# A nanobody against a DUF523 protein from Ellagibacter

The target is a DUF523 domain-containing protein from Ellagibacter, or possibly one domain of it. Its binding site combines strands, loops and part of a helix. The binder is a 126-residue nanobody (VHH), and both chains are numbered sequentially, without an antibody numbering scheme. All structures and binding effects here are inferred by computation, not observed in experiments.

Target sequence: MRIAVSACLLGETCRYDGRSKPCARVQELVALGHELVPICPEVTGGLPTPRTPCEIVRAPRMKGKKAHTANEHSWTILDASGADRTAAYARGAQAELARAKEAGCELAILKAKSPSCGSGEVYDGTFSGTLVPGWGIAAAAFRDAGIAVIDETADFSRLANG

Starting nanobody: QVQLQESGGGLVQAGGSLRLSCAASERISSFKVVGWFRQGPGKEREFAAAILIKFDVTYYADSVKGRFTISRDNDKNTVYLQMNSLKPDDTAVYYCAAVSSIQGGPRPEEDDVDYWGQGTQVTVSS

A model of the two together, with the target as the first chain:
Amino acid sequence: MRIAVSACLLGETCRYDGRSKPCARVQELVALGHELVPICPEVTGGLPTPRTPCEIVRAPRMKGKKAHTANEHSWTILDASGADRTAAYARGAQAELARAKEAGCELAILKAKSPSCGSGEVYDGTFSGTLVPGWGIAAAAFRDAGIAVIDETADFSRLANG
Amino acid sequence: QVQLQESGGGLVQAGGSLRLSCAASERISSFKVVGWFRQGPGKEREFAAAILIKFDVTYYADSVKGRFTISRDNDKNTVYLQMNSLKPDDTAVYYCAAVSSIQGGPRPEEDDVDYWGQGTQVTVSS
């Protein structure tokens, strides 16, 4: 199977702090015959390594509704100094989605909680360590294109050889 | 009309085990995600476990990770929740939930659920 993977999970030092988050369970998928396509939407969108960390800033919630995802265009990306990184995030997400589609990826394993790659939870835009329901910009783009998105906290030990 | 029927609930002592079953009226492969939510006394319904059907990928709430195991039997159109090392805090009504759309993640929020079972009571005595 062809699987898009956050590059930091494969040991690439592309995180905002210049580090990686290697995950042995992800790396072992190659031995099972899977083909991994590394992505880093923030770097692909033109952001440097290292860089000031970013969070998603959403429009105020309407009463009785969930927080909107990135694909509803009611969001901006600010770094901790207040600089707007929205265009870089959007550009990187679309470029990495296009690469994943061209490669025939059916699944994406994206880094949990990331403003680009988080699925189901992201930081709330206050830089306080507070998590809220939501999706990173690239993760939402992958989901909306019909590519299933999981993170490294899932149990994927039973993935079939593809 | 999709129907989900839970069974296997009951009373058990702390440290004990139960296995819940969720029988579906359709083939499990017609769903994207099947999972379990639970609602304890005076609490909101919360996610417990889910399986992403196509890929056999599983997720667990932190409160149950390592103790609960979700699995499936395609031939019986059934999803199971094996619950071990039960604690009084696990006392709840357990609901089977199915998601047929591609919206949301493999760990569904309550609003993403398309079909609910009626629930089965699990009571863990101290």

At the start, the binder's CDR2 loop lies along the target's Ile150–Leu159 stretch, while CDR3 reaches target Val149, Ile150 and Glu121. Each mutant is built on the current lead, the best design so far, and compared with it.

## CDR2 and CDR3 across the site

Does Leu52Phe/Gly104Asp strengthen binding to the target?

Prediction: No, binding gets weaker. In CDR2, Phe52 rests on target Ile150, which leucine only grazed. In CDR3, Asp104 hydrogen-bonds to target Trp135. However, binder Pro106 trades Ile150 for target Ser119 and Asp151, and binder Phe55 loses target Glu106. The larger side chains may disturb their neighbours, though neither swap can be blamed alone.

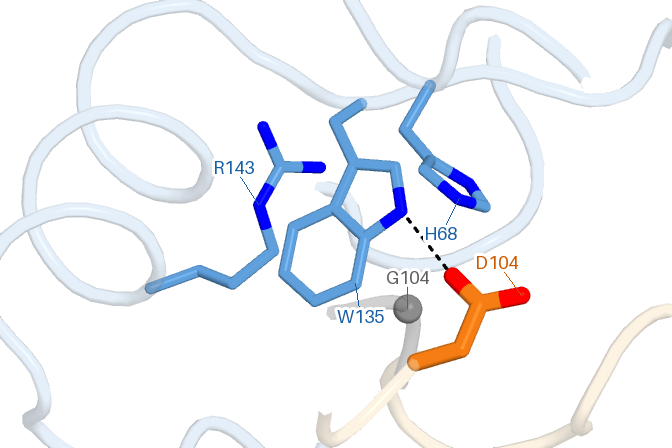
Gly104Asp near target His68, Trp135 and Arg143, with the old side chain gray, the new one orange and target residues blue. In every panel, a dashed line is a polar contact in that particular model; some don't hold up in repeat predictions, and the text doesn't count them.

Tighter or looser binding after Tyr59Phe/Ile102Gln?

Prediction: Neither, really, so the lead stands. Without its hydroxyl, CDR2 residue 59 loses its hydrogen bond to the target's Asp151 backbone, but the ring still lies against Ile150 and Ala154. Gln102 stays as peripheral as isoleucine, and binder Arg107 loses its salt bridge to target Glu121. The ring may matter more than the hydroxyl.

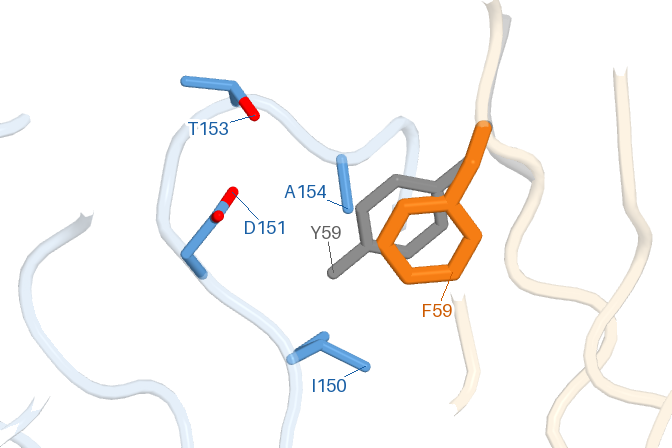
Tyr59Phe beside target Ile150, Asp151, Thr153 and Ala154.

Is Tyr59Phe/Gly105Ser/Arg107Tyr a stronger binder than the current lead?

Prediction: No, weaker. Phe59 again gives up the Asp151 bond. In CDR3, Ser105 settles against target Trp135, while Tyr107 replaces the Glu121 salt bridge with packing on target Gly120. Both polar links also vanish in the previous mutant, so their loss alone does not explain this result.

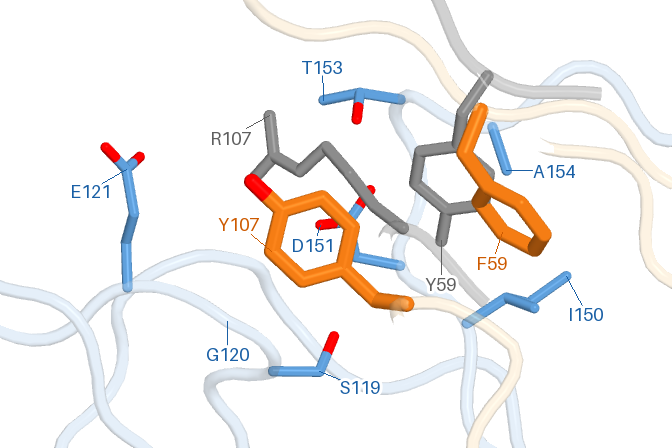
Tyr59Phe and Arg107Tyr with target Ser119, Gly120, Glu121, Ile150 and Asp151.

Does Glu109Asp help, hurt or make no difference?

Prediction: It helps, and this mutant becomes the lead. The shorter CDR3 side chain keeps its charge and still brushes target Pro133, but no longer Gly120. Binder Tyr59 switches its hydrogen bond from the target's Asp151 backbone to Thr153. These small changes offer no clear reason for the gain.

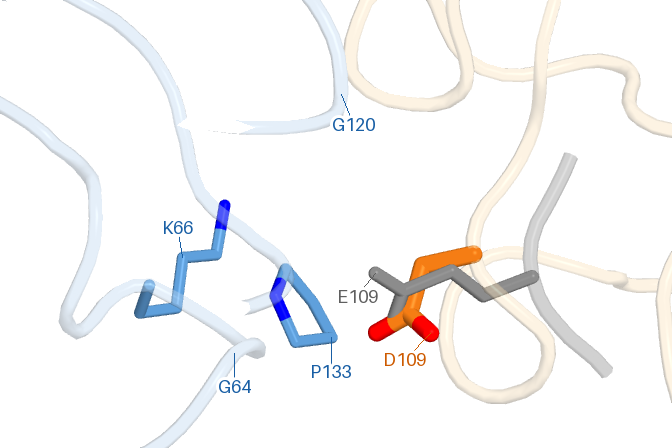
Glu109Asp near target Lys66, Gly120 and Pro133.

## The hydrophobic patch around target Ala148

Does Phe55Trp/Ile102Asn strengthen binding?

Prediction: Yes, it does, and both swaps carry forward. Trp55 in CDR2 covers the same largely nonpolar patch as phenylalanine: target Met1, Glu106, Leu107, Ala148 and Leu159. Asn102 makes only glancing contact, but its neighbour Gln103 gains a backbone hydrogen bond to target Trp135. Binder Pro106 picks up target Ser119, and Tyr59 returns to the Asp151 backbone. Better seating of CDR3 may contribute, but the swaps cannot be separated.

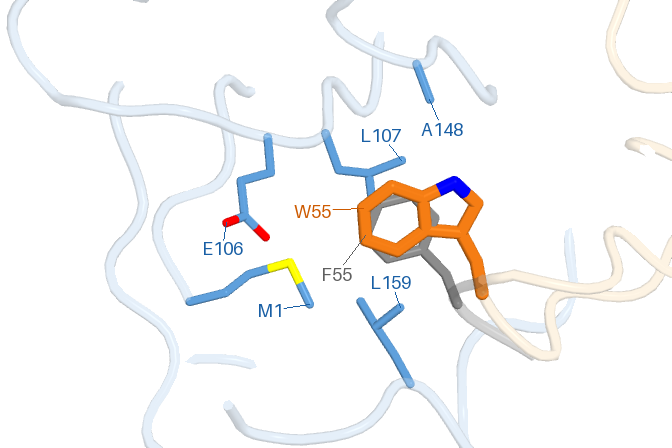
Phe55Trp against target Met1, Glu106, Leu107, Ala148 and Leu159.

Tighter or looser after Leu52Trp?

Prediction: Much looser. Leucine only skims target Ile150, whereas tryptophan presses on Ala148, and binder Gln103 loses its Trp135 bond. Together with the earlier Phe52 mutant, this suggests little room for a large ring here.

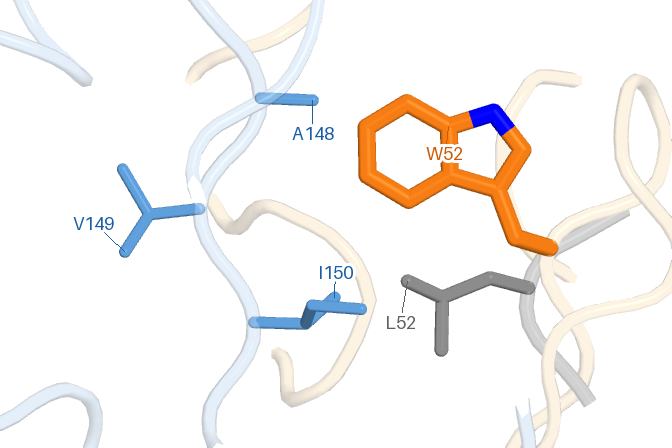
Leu52Trp beside target Ala148, Val149 and Ile150.

## The loop around target Asp151

Is Thr58Lys/Tyr59Lys/Asp111Gln stronger than the current lead?

Prediction: No, far weaker. Lys58 keeps threonine's backbone pairing with target Asp155, and Gln111 loses a faint contact with target Lys65. Lys59 forms a salt bridge with target Asp151 and a hydrogen bond to Thr153, but lacks tyrosine's packing on Asp151 and Ala154. The binder shifts, and its CDR3 loses the Trp135 bond and Ser119 contact while gaining others. Matching charges apparently cannot make up for this.

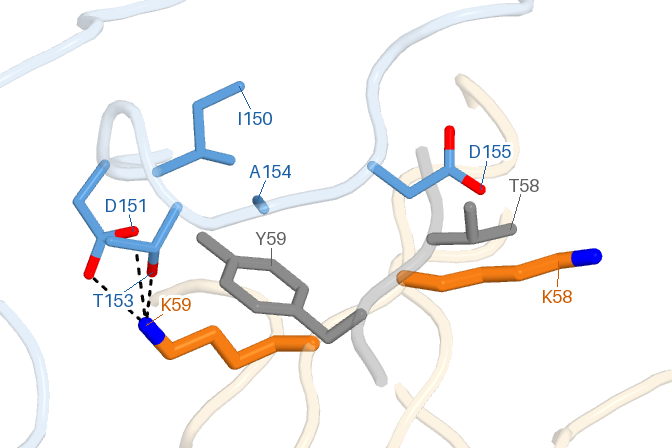
Tyr59Lys and Thr58Lys along target Asp151, Thr153, Ala154 and Asp155.

Does Thr58Ile/Tyr59Lys/Gly104Leu help, hurt or leave binding unchanged?

Prediction: It hurts badly. Ile58 also preserves the Asp155 pairing, which uses only backbone atoms. Leu104 grazes target Ala148 instead of Trp135. Lys59 repeats its salt bridge, and the binder again moves and loses the same CDR3 contacts. The shared lysine is a suspect, though it is never tested alone.

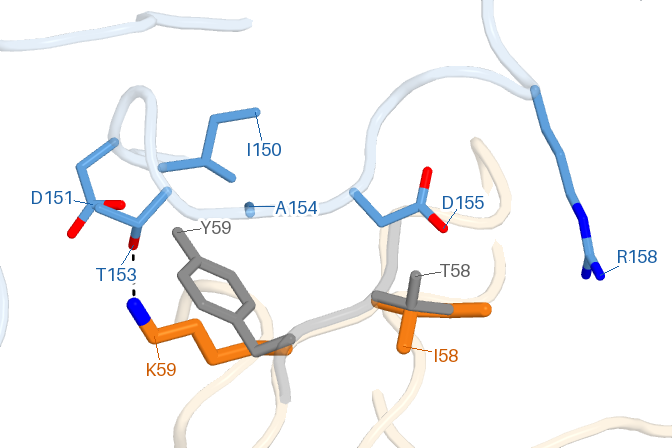
Tyr59Lys and Thr58Ile with target Asp151, Thr153, Asp155 and Arg158.

Does Tyr59Leu strengthen binding?

Prediction: No, binding gets much weaker. Leucine keeps contact with target Ala154 but neither packs on Asp151 nor bonds to its backbone. The binder repositions, again losing the Trp135 bond and Ser119 contact. This lone swap suggests that hydrophobicity is not enough, and that a flat ring helps set the binder's orientation.

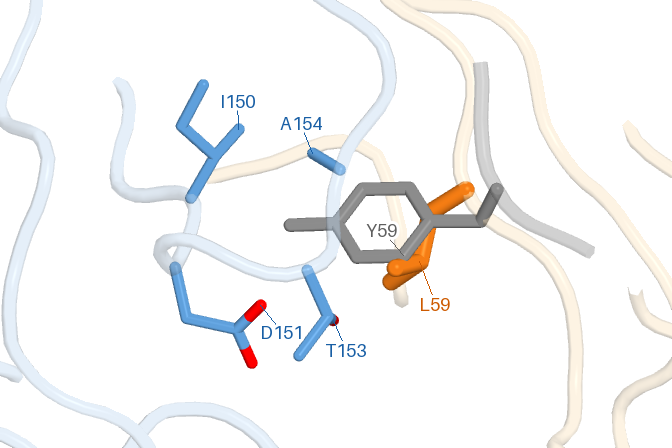
Tyr59Leu beside target Ile150, Asp151 and Ala154.

## CDR3 and the edges of the site

Tighter or looser binding after Asp111Phe?

Prediction: Neither, and the swap is not kept. Aspartate in this CDR3 position lightly touches target Lys65, while phenylalanine leans on target Lys63. Contact with a flexible lysine at the rim probably adds little.

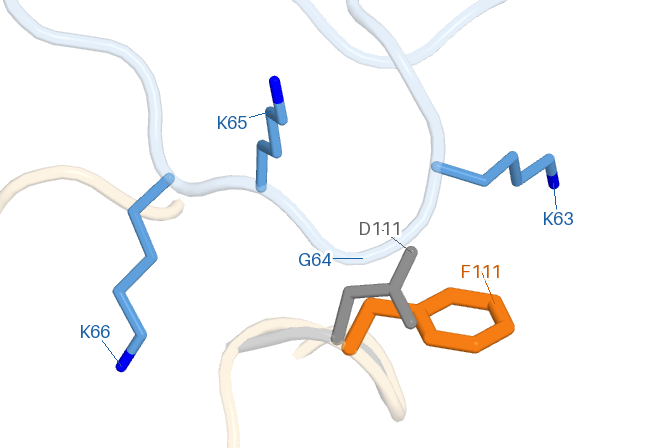
Asp111Phe near target Lys63, Gly64, Lys65 and Lys66.

Is Trp55Leu/Gly105Ser/Asp109His a stronger binder than the current lead?

Prediction: Yes, stronger, and it takes over as the lead. Leu55 retains only target Leu159 from tryptophan's broad patch, and Ser105 is as loosely engaged as glycine. Where Asp109 had no lasting contact, histidine hydrogen-bonds to the target's Gly120 backbone and packs on Gly120 and Pro133. Binder Pro106 also gains target Trp135. A polar ring plausibly suits this loop surface, but the credit belongs to the three swaps together.

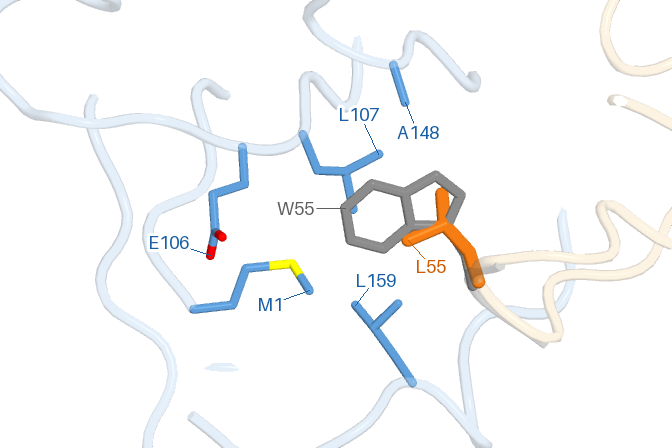
Trp55Leu with target Met1, Glu106, Leu107, Ala148 and Leu159.

Does Gly104Phe/His109Asp help, hurt or prove neutral?

Prediction: It hurts greatly. Asp109 touches target Pro133 but loses both links to Gly120, and Phe104 merely brushes Trp135. Binder Asn102 and Gln103 lose the hydrogen bonds they make in the lead, to the target's Arg143 backbone and Trp135. Binder Tyr59 also loses its bond to the Asp151 side chain. Removing either histidine's contacts or glycine's flexibility could be responsible.

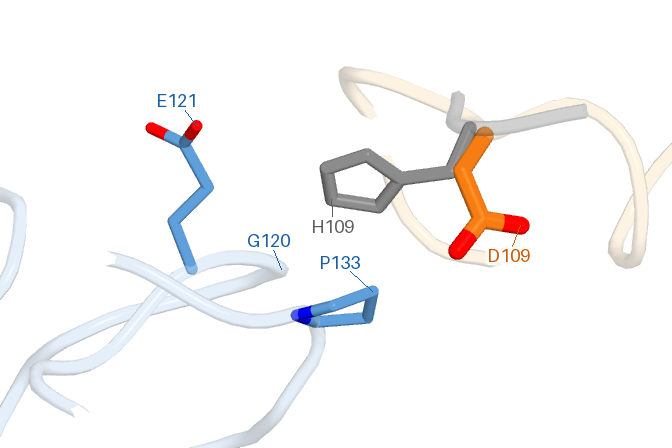
His109Asp beside target Gly120, Glu121 and Pro133.

## CDR2 along the Ile150–Leu159 stretch

Does Leu55Phe/Tyr59Ala/Asp111Ser strengthen binding?

Prediction: No, it weakens binding sharply. Phe55 recovers the broad nonpolar patch, and Ser111 stays marginal, near target Arg61 and Lys63. Ala59 makes no stable contact. The binder shifts, and Asn102 and Gln103 lose their hydrogen bonds. Wider coverage at 55 seems unable to offset the missing ring at 59.

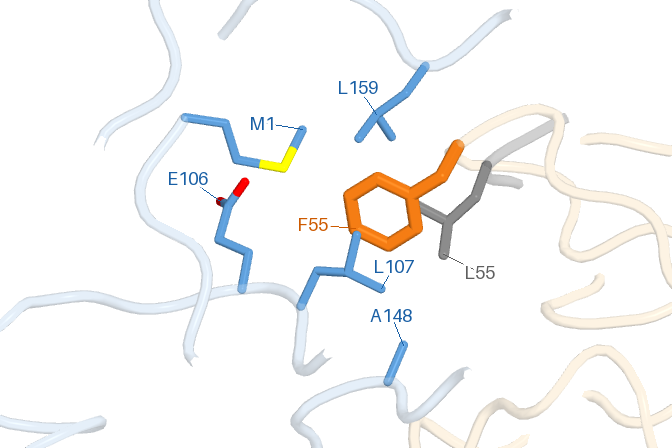
Leu55Phe against target Met1, Glu106, Leu107, Ala148 and Leu159.

Tighter or looser after Thr58Ile/Tyr59Gly?

Prediction: Far looser. Ile58 holds the backbone pairing with target Asp155, but Gly59 has no side chain to reach Asp151 or Ala154. The binder moves and sheds the same CDR3 bonds, again consistent with Tyr59 acting as an anchor.

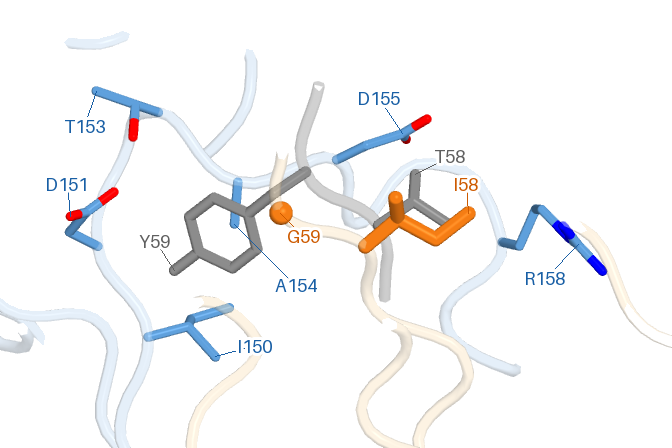
Tyr59Gly and Thr58Ile along target Asp151, Ala154 and Asp155.

Is Val57Ile/Gly104Phe stronger than the current lead?

Prediction: No, much weaker. Ile57 adds target Leu107 and Leu159 to valine's contacts with Ile150 and Phe156, while Phe104 finds little to hold. The Asn102 and Gln103 bonds disappear, as in the other Phe104 mutant, this time with His109 present. A bulky residue at 104 may distort CDR3, although Ile57 could contribute.

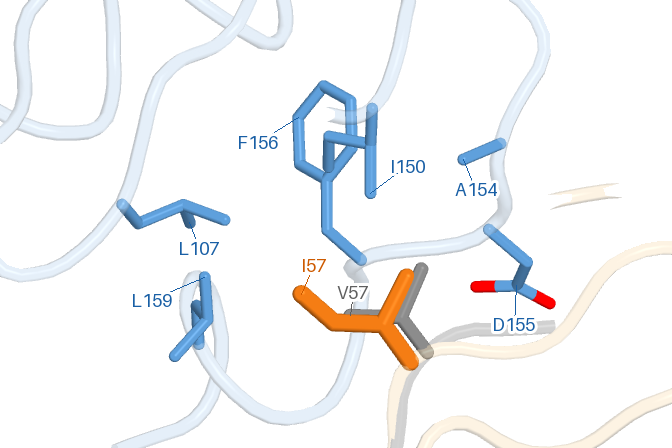
Val57Ile among target Leu107, Ile150, Phe156 and Leu159.

Does Asp56Leu/Tyr59His/Asp112Glu help, hurt or change nothing?

Prediction: It hurts. Leu56 still touches target Arg158 but cannot form aspartate's salt bridge. The smaller ring of His59 keeps target Ala154 and loses Asp151, and Glu112 lets go of target Lys66. Each swap removes an interaction, so the cost cannot be assigned to one.

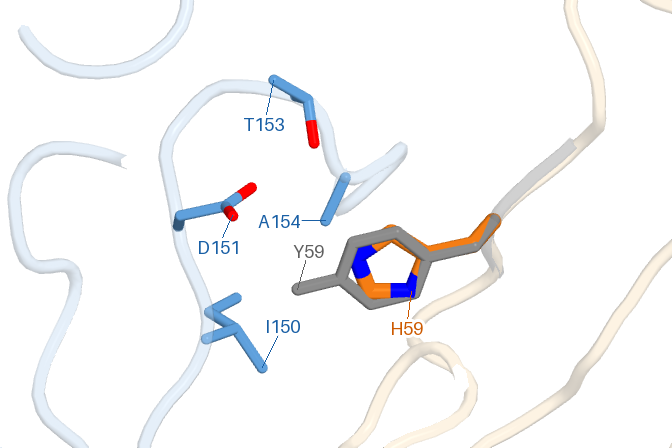
Tyr59His beside target Ile150, Asp151 and Ala154.

Does Tyr59Met/Ser105Ala strengthen binding?

Prediction: No, binding falls steeply. Ala105 makes the same faint contacts as serine, and binder Pro106 loses target Ser119. Met59, like leucine, packs on target Ala154 without engaging Asp151. A flexible nonpolar chain appears to be a poor substitute for the ring.

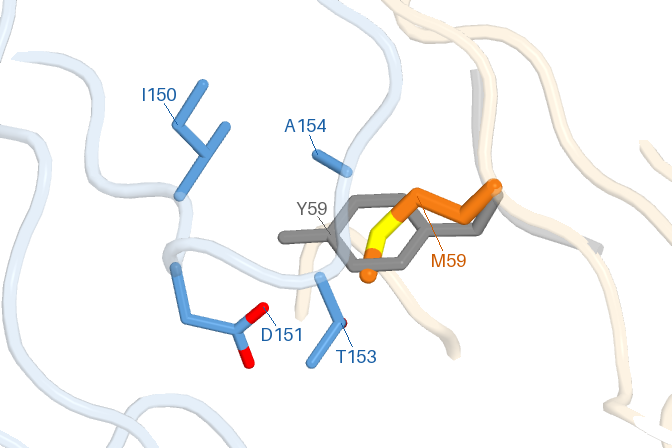
Tyr59Met near target Asp151, Thr153 and Ala154.

Tighter or looser binding after Tyr59Arg/His109Tyr?

Prediction: Much looser. Arg59 forms a salt bridge with target Asp151, bonds to Thr153 and touches Ala154. Tyr109 keeps the Gly120 backbone bond and Pro133 contact and adds a bond to target Glu121. Packing is lost on Asp151 and Gly120, and between binder Pro106 and target Ile150. As with Lys59, added polar links seem not to compensate for a poorer fit.

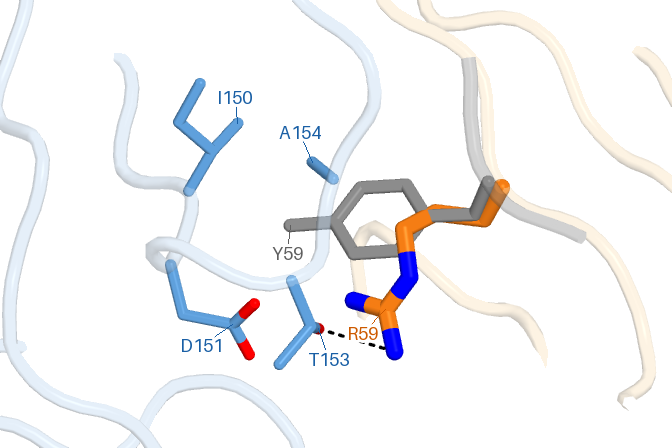
Tyr59Arg with target Asp151, Thr153 and Ala154.

## The interface as a whole

The best design is the lead produced by Trp55Leu/Gly105Ser/Asp109His. Relative to the start it carries Phe55Leu/Ile102Asn/Gly105Ser/Glu109His, and it is predicted to bind far better, with a confidently modelled interface.

Final nanobody: QVQLQESGGGLVQAGGSLRLSCAASERISSFKVVGWFRQGPGKEREFAAAILIKLDVTYYADSVKGRFTISRDNDKNTVYLQMNSLKPDDTAVYYCAAVSSNQGSPRPHEDDVDYWGQGTQVTVSS

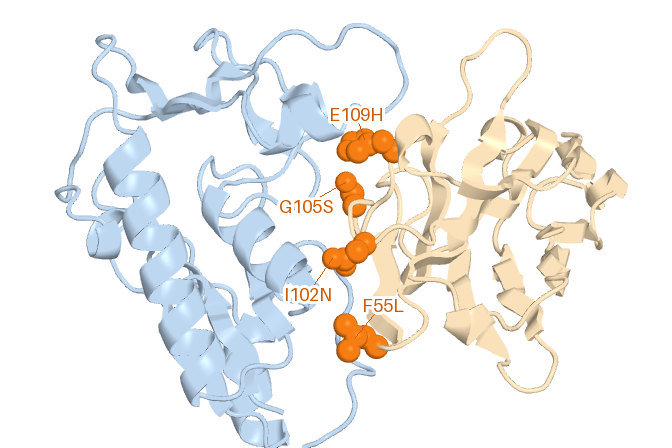
The final complex, with the target pale blue, the binder pale orange and side chains that differ from the start as orange spheres.

In CDR2, the predictions favor an aromatic ring at binder position 59. Tyrosine packs on target Asp151 and Ala154 and hydrogen-bonds to Asp151, and phenylalanine is tolerated in one combination. Beside it, Thr58 pairs with the target's Asp155 backbone, nonpolar Val57 meets Ile150 and Phe156, and acidic Asp56 pairs with Arg158. Position 55 is hydrophobic in every lead, with leucine on target Leu159 sufficient in the best.

In CDR3, they favor a loop that seats Pro106 on target Ser119, Trp135 and Ile150, with Asn102 and Gln103 bonding to the Arg143 backbone and Trp135. Histidine at 109 supplies a polar ring for target Gly120 and Pro133, and Asp112 rests on target Lys66. The benefits of Asn102, Ser105 and His109 appear only in combinations.

The predictions argue against small, aliphatic or positively charged residues at binder position 59 and large rings at 52. They also discourage replacing Gly104, although that is never tried alone. Extra contacts offer no expected advantage when they unseat Tyr59 or CDR3.